# Fitting a helical minibinder to HPr

How does a small helical protein grip a surface that is partly oily and partly charged? The bacterial phosphocarrier protein HPr poses this problem at a site where exposed leucines and a methionine lie among hydroxyl groups and basic side chains. A binder must cover the hydrocarbon without stranding the polar groups.

Target sequence: MLVEKFVIQNKTGLHARPASLFVKKASSFKCSIKIKKDETEVDAKSMLSVLTLGAGQGTTITITTDGEDEKEAMQELLNLLQEIKE

Starting binder, 94 residues: SVRRELIRKVRELLRKVRSINPEKMSDEEARKIAEEVLDIVLDIMEELDDDDPLFKAFDEMLDQIREIKPSEGSPKIYLRKIEPLRDVLEEYEQ

All structures here are predictions, and every outcome comes from a computed interface score rather than an experiment. Each candidate is made from, and compared with, the best design so far, called the template. Edited residues always belong to the binder.

## 1. Glu35Phe and Asp43Trp

In binder helix 2, Glu35 hydrogen-bonds to target Ser46 and the backbone of target Met47 and Leu48, while Asp43 forms a salt bridge with target Lys24. What happens when both become aromatic?

Predicted binding is greatly reduced, and no reliable complex emerges. The rings probably cannot replace the carboxylates' polar bonds, though either edit could be responsible.

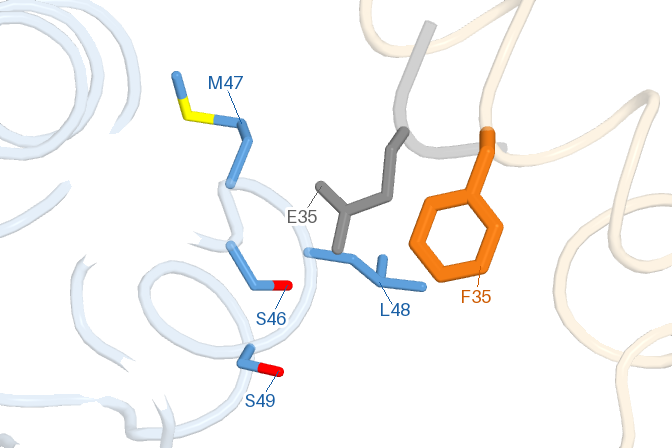
Glu35Phe beside target Ser46, Met47, Leu48 and Ser49, with the old side chain gray, the new one orange and the target blue. These views use one predicted model apiece and draw its polar contacts as dashes; the text counts only contacts that most of the models share.

## 2. Ala34Ile and Met45Gln

Also in helix 2, Ala34 grazes target Leu48, and Met45 has no lasting target contact. How does this pair of edits fare?

The modelled interface improves, and the candidate becomes the template. Ile34 packs against target Leu48, while Gln45 stays out of contact. Binder Asp39 gains a salt bridge to target Lys24, and binder Glu35 stops packing on target Leu48. Better coverage of that leucine is a plausible cause, but neither edit is tested alone.

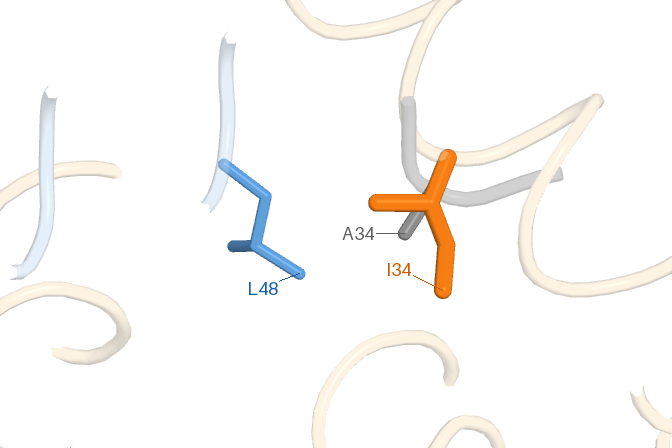
Ala34Ile next to target Leu48.

## 3. Arg18Glu and Asp27Thr

Neither Arg18 in helix 1 nor Asp27 in helix 2 keeps contact with HPr. Does altering their charges matter?

Predicted binding is essentially unchanged, so the template stays. The new side chains also miss the target, which probably explains the tolerance.

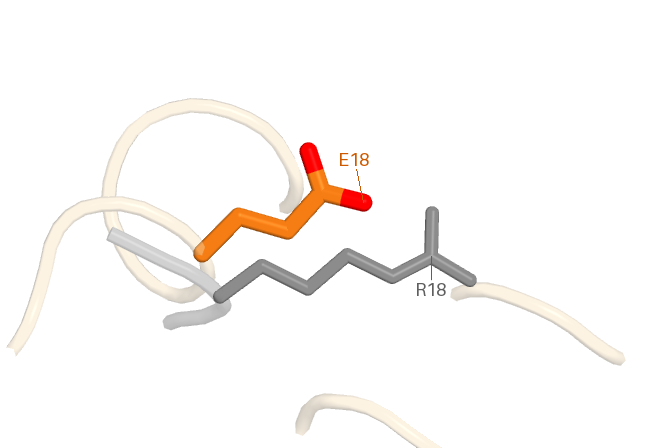
Arg18Glu, with no target residue close enough to draw.

## 4. Leu62Phe

Leu62 in helix 3 only brushes target Leu51. What does a larger hydrophobic side chain do here?

Predicted affinity is lower. Phe62 packs against target Ala16 and Leu51, binder Asp63 hydrogen-bonds to target His15, and binder Ile65 reaches target Leu51, which binder Leu38 loses. The ring may disturb the existing fit more than these new contacts repay.

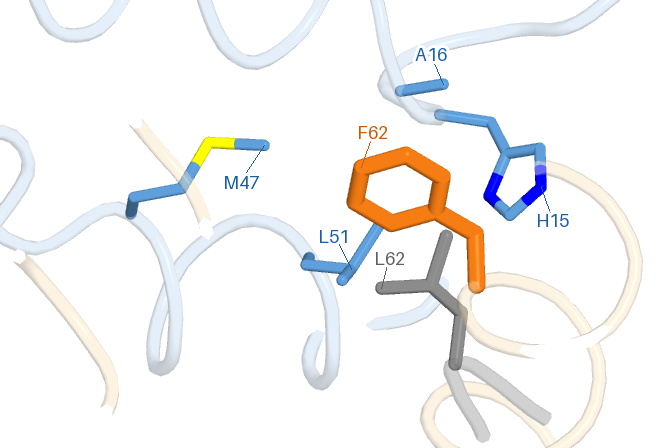
Leu62Phe among target His15, Ala16, Met47 and Leu51.

## 5. Glu46Met and Tyr78Ser

Glu46 in helix 2 lies against target Arg17 and forms a salt bridge with it. Tyr78 in helix 4 rests on target Leu48. What follows from replacing both?

The modelled interface deteriorates sharply, leaving the binder's placement uncertain. A charge pair and an aromatic surface disappear together, so their shares of the loss cannot be separated.

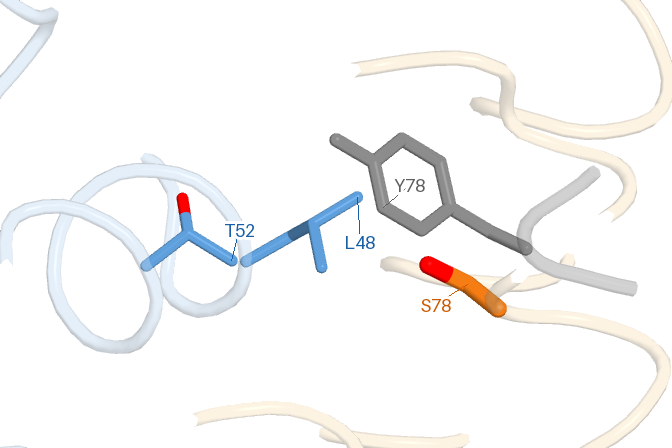
Tyr78Ser near target Leu48 and Thr52.

## 6. Leu42Glu and Asp43Gln

Leu42 in helix 2 sits against target Ala16 and Met47, and its neighbour Asp43 pairs with target Lys24. Can the negative charge move back one position?

This candidate is far inferior by the score and has no trustworthy binding arrangement. Burying a carboxylate against nonpolar groups is probably costly, and the loss of Asp43's salt bridge may contribute.

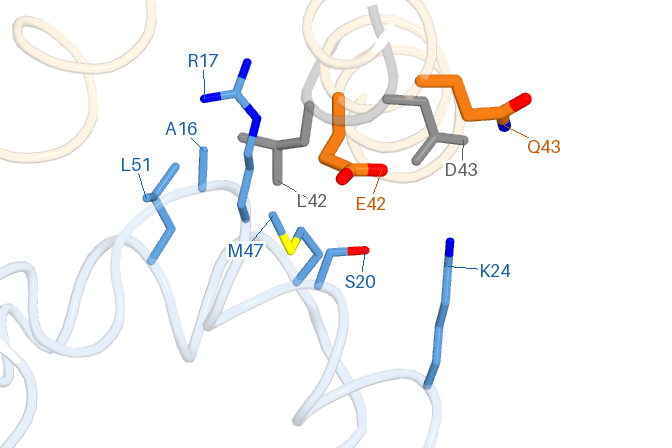
Leu42Glu and Asp43Gln facing target Ala16, Arg17, Ser20, Lys24 and Met47.

## 7. Tyr78Met

Tyr78 covers part of target Leu48. Can a flexible hydrophobic side chain do the same job?

Predicted affinity decreases steeply, and the complex cannot be placed with confidence. This single edit suggests that hydrophobicity is not enough: the position seems to need tyrosine's broad, rigid ring or its hydroxyl.

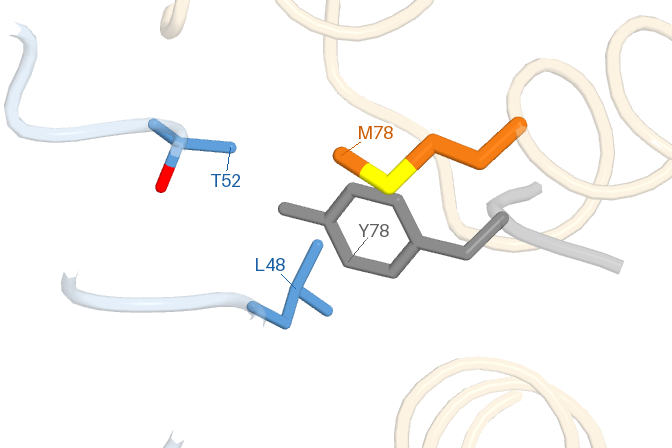
Tyr78Met near target Leu48 and Thr52.

## 8. Arg31Leu

Arg31, one turn before Glu35 in helix 2, makes no steady contact with HPr. What is the effect of leucine here?

Predicted affinity is much higher, and this candidate is the new template. Leu31 lightly touches target Leu48, binder Asp63 hydrogen-bonds to target His15, and binder Asp39 loses its bridge to target Lys24. So light a touch hardly explains the gain. Removing a positive charge beside the target's hydrophobic patch may help.

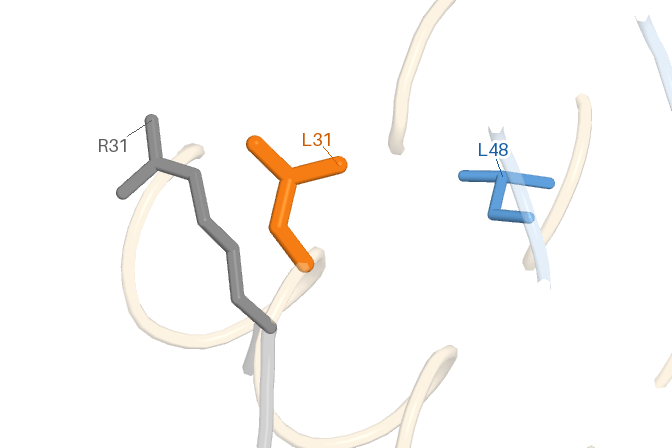
Arg31Leu next to target Leu48.

## 9. Leu62Phe

In this template, Leu62 skims target His15 and Leu51. How does phenylalanine fare in the new setting?

Predicted binding is greatly reduced. Phe62 again meets target Ala16 and Leu51, while binder Leu42 and Leu38 lose those respective contacts. Binder Ile65 reaches target Leu51, and binder Glu46 gains a bridge to target Lys24. The ring appears to compete with helix 2 for the same surface.

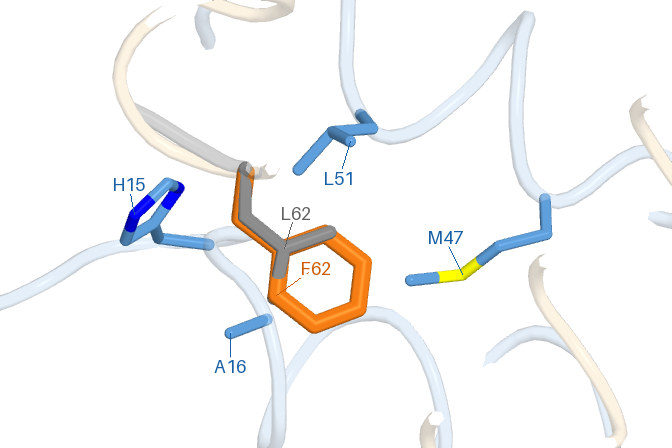
Leu62Phe beside target His15, Ala16, Met47 and Leu51.

## 10. Leu42Thr

Leu42 now lies against target Ala16, Ser20 and Met47. What does a small, uncharged polar residue do in its place?

Predicted affinity stays about level, and the template is kept. Thr42 touches and hydrogen-bonds to target Ser20. Binder Leu62 takes up target Ala16, binder Ile65 replaces Leu38 on target Leu51, and binder Asp39 pairs with target Lys24. These contacts plausibly offset the lost packing.

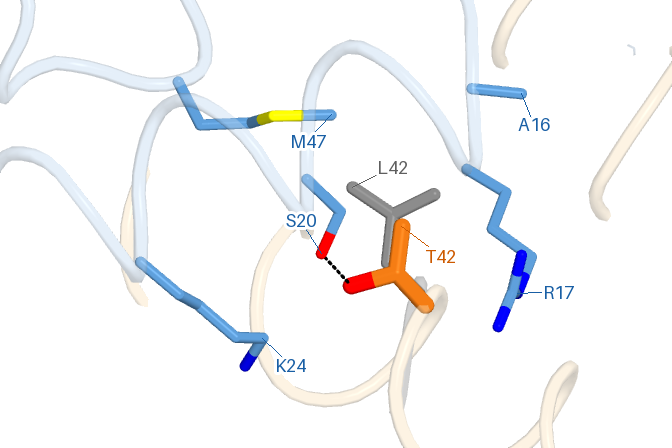
Leu42Thr facing target Ala16, Ser20 and Met47.

## 11. Glu35Gln and Tyr78Gln

Glu35 hydrogen-bonds to target Ser46 and the adjoining backbone, while Tyr78 now covers target Leu48 and Thr52. Can glutamine serve at both positions?

Predicted affinity is far lower, with no dependable model of the complex. Gln35 keeps glutamate's shape but lacks the charge that suits backbone NH groups. Losing Tyr78 could suffice, however, as candidate 7 indicates.

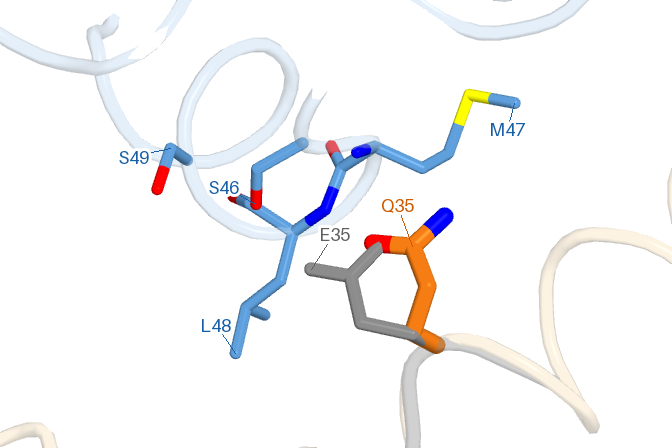
Glu35Gln laid onto the template's pose, near target Ser46, Met47, Leu48 and Ser49.

## 12. Leu38Lys and Arg66Tyr

Leu38 in helix 2 nestles among target Met47, Leu48 and Leu51, and Arg66 in helix 3 leans on target His15. What results from editing both?

The modelled interface deteriorates severely, and no convincing docking remains. A lysine charge in that oily patch is a likely cause, although the tyrosine may share the blame.

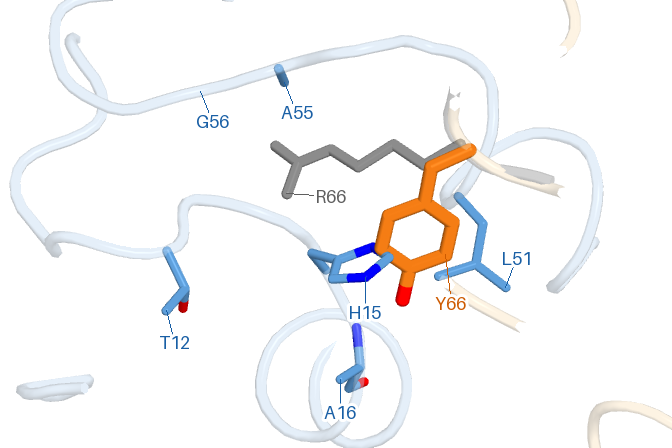
Arg66Tyr laid onto the template's pose, near target Thr12, His15, Ala16 and Leu51.

## 13. Arg66Gly

Arg66 lays its long side chain against target His15. What happens without that side chain?

Predicted affinity decreases. Gly66 only grazes target His15 and Leu51. Binder Leu42 reaches target Lys24 and binder Leu62 reaches target Ala16 and Met47, but binder Glu35 loses its hydrogen bonds to the target backbone. Arginine probably helps seat the whole binder, and glycine may also loosen helix 3.

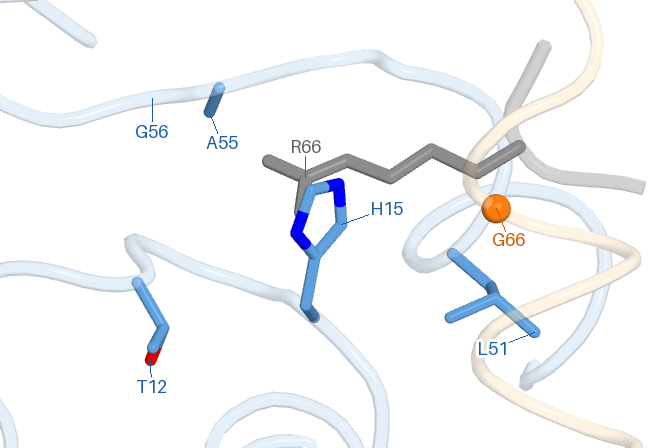
Arg66Gly near target Thr12, His15 and Leu51.

## 14. Asp52Glu

Asp52 lies in a binder loop, with no persistent target contact. Does one extra methylene group make a difference?

Predicted binding is improved, and the edit joins the template. Glu52 also stays clear of HPr, but binder Asp39 regains its salt bridge to target Lys24. Any effect seems indirect, and the contacts do not establish a cause.

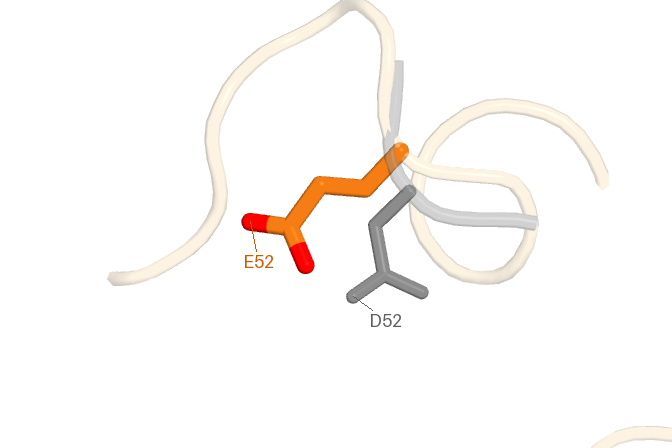
Asp52Glu, with no target residue within drawing range.

## 15. Leu62Phe

Leu62 still makes only glancing contact with target His15 and Leu51. How does phenylalanine behave with the edited loop in place?

The candidate is markedly inferior by the score. As before, Phe62 settles on target Ala16 and Leu51 while binder Leu38 loses target Leu51. That loss is harmless in candidate 10, so crowding by the ring is a likelier explanation than the missing contact alone.

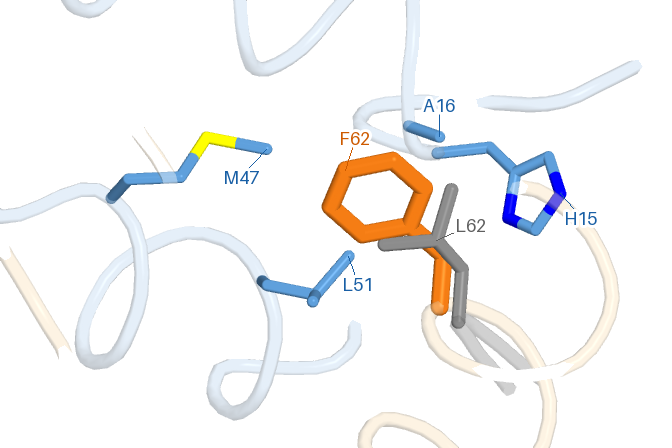
Leu62Phe with target His15, Ala16, Met47 and Leu51.

## 16. Asp59Leu

Asp59 in helix 3 has no regular partner on HPr. What comes of making it hydrophobic?

Predicted affinity is much lower. Leu59 finds no partner either, so the contacts leave this result unexplained. The aspartate might support the binder's fold or its longer-range attraction to the target's basic residues.

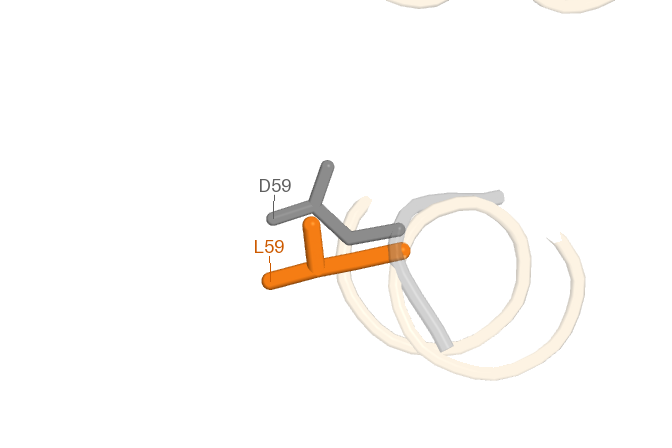
Asp59Leu, with no target residue near enough to show.

## 17. Glu46Asp

Glu46 both packs against target Arg17 and pairs with its charge. Can a shorter acid substitute?

Predicted binding is about the same, and the template stands. Asp46 keeps the salt bridge without the packing, suggesting that charge matters more than length here.

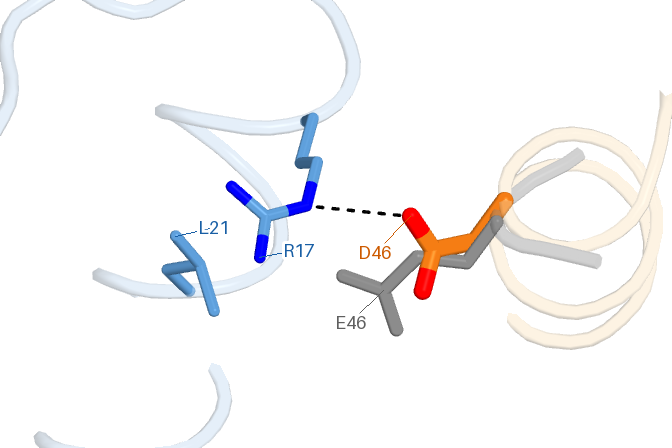
Glu46Asp near target Arg17 and Leu21.

## 18. Phe55Glu

Phe55 in helix 3 makes no sustained contact with HPr. What does an acid do at this position?

Predicted binding is greatly reduced. Glu55 forms a salt bridge with target Arg17, but binder Glu46 loses that partner and binder Leu38 leaves target Leu51. The new bridge merely replaces an old one, and the missing ring may have braced the binder's helices.

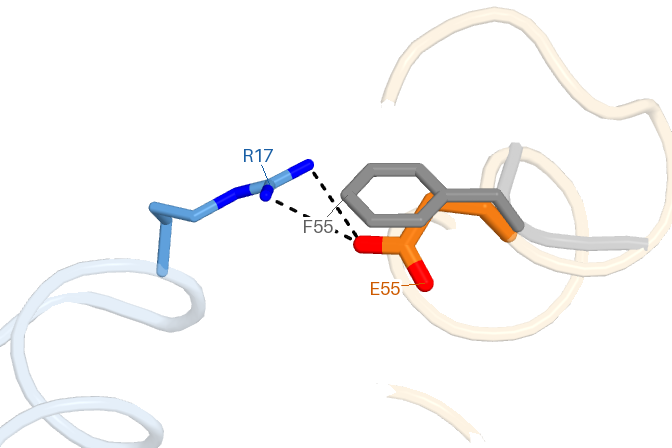
Phe55Glu beside target Arg17, with the old binder laid onto the new pose.

## What HPr asks of a binder

Candidate 14 is the best design, carrying Arg31Leu, Ala34Ile, Met45Gln and Asp52Glu. Its interface is modelled with confidence, and its predicted affinity is much higher than the starting binder's.

Final sequence: SVRRELIRKVRELLRKVRSINPEKMSDEEALKIIEEVLDIVLDIQEELDDDEPLFKAFDEMLDQIREIKPSEGSPKIYLRKIEPLRDVLEEYEQ

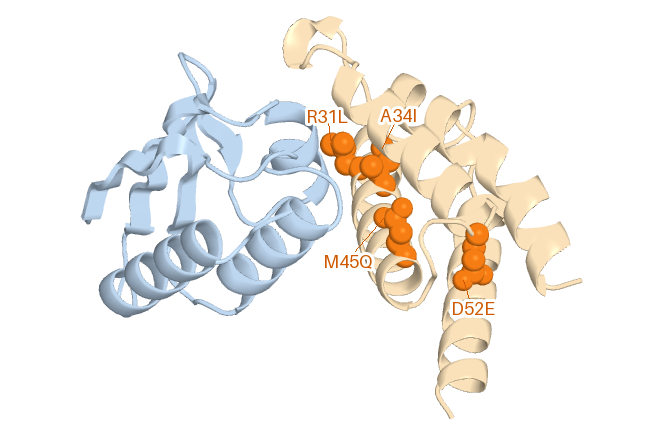
The final complex, with HPr pale blue, the binder pale orange and side chains that differ from the start as orange spheres.

The predictions favor a hydrophobic cover over target Met47, Leu48 and Leu51, built from binder Ile34, Leu38 and Tyr78, with Leu31 at its edge. Binder position 42, facing target Ala16, Ser20 and Met47, accepts leucine or threonine.

Around this centre, the favored design places binder Glu35 at target Ser46 and the adjoining backbone, binder Asp39 and Asp43 at target Lys24, and either acid at binder position 46 opposite target Arg17. Binder Asp63 and Arg66 hold target His15. Support for Glu35, Leu38 and Asp43 is less direct, since each is replaced only alongside another edit.

The predictions argue against phenylalanine at binder position 62, glycine at 66, giving up the tyrosine at 78 and, more tentatively, charges at 38 or 42. They also favor keeping binder Phe55 and Asp59, which matter despite having no steady contact with HPr.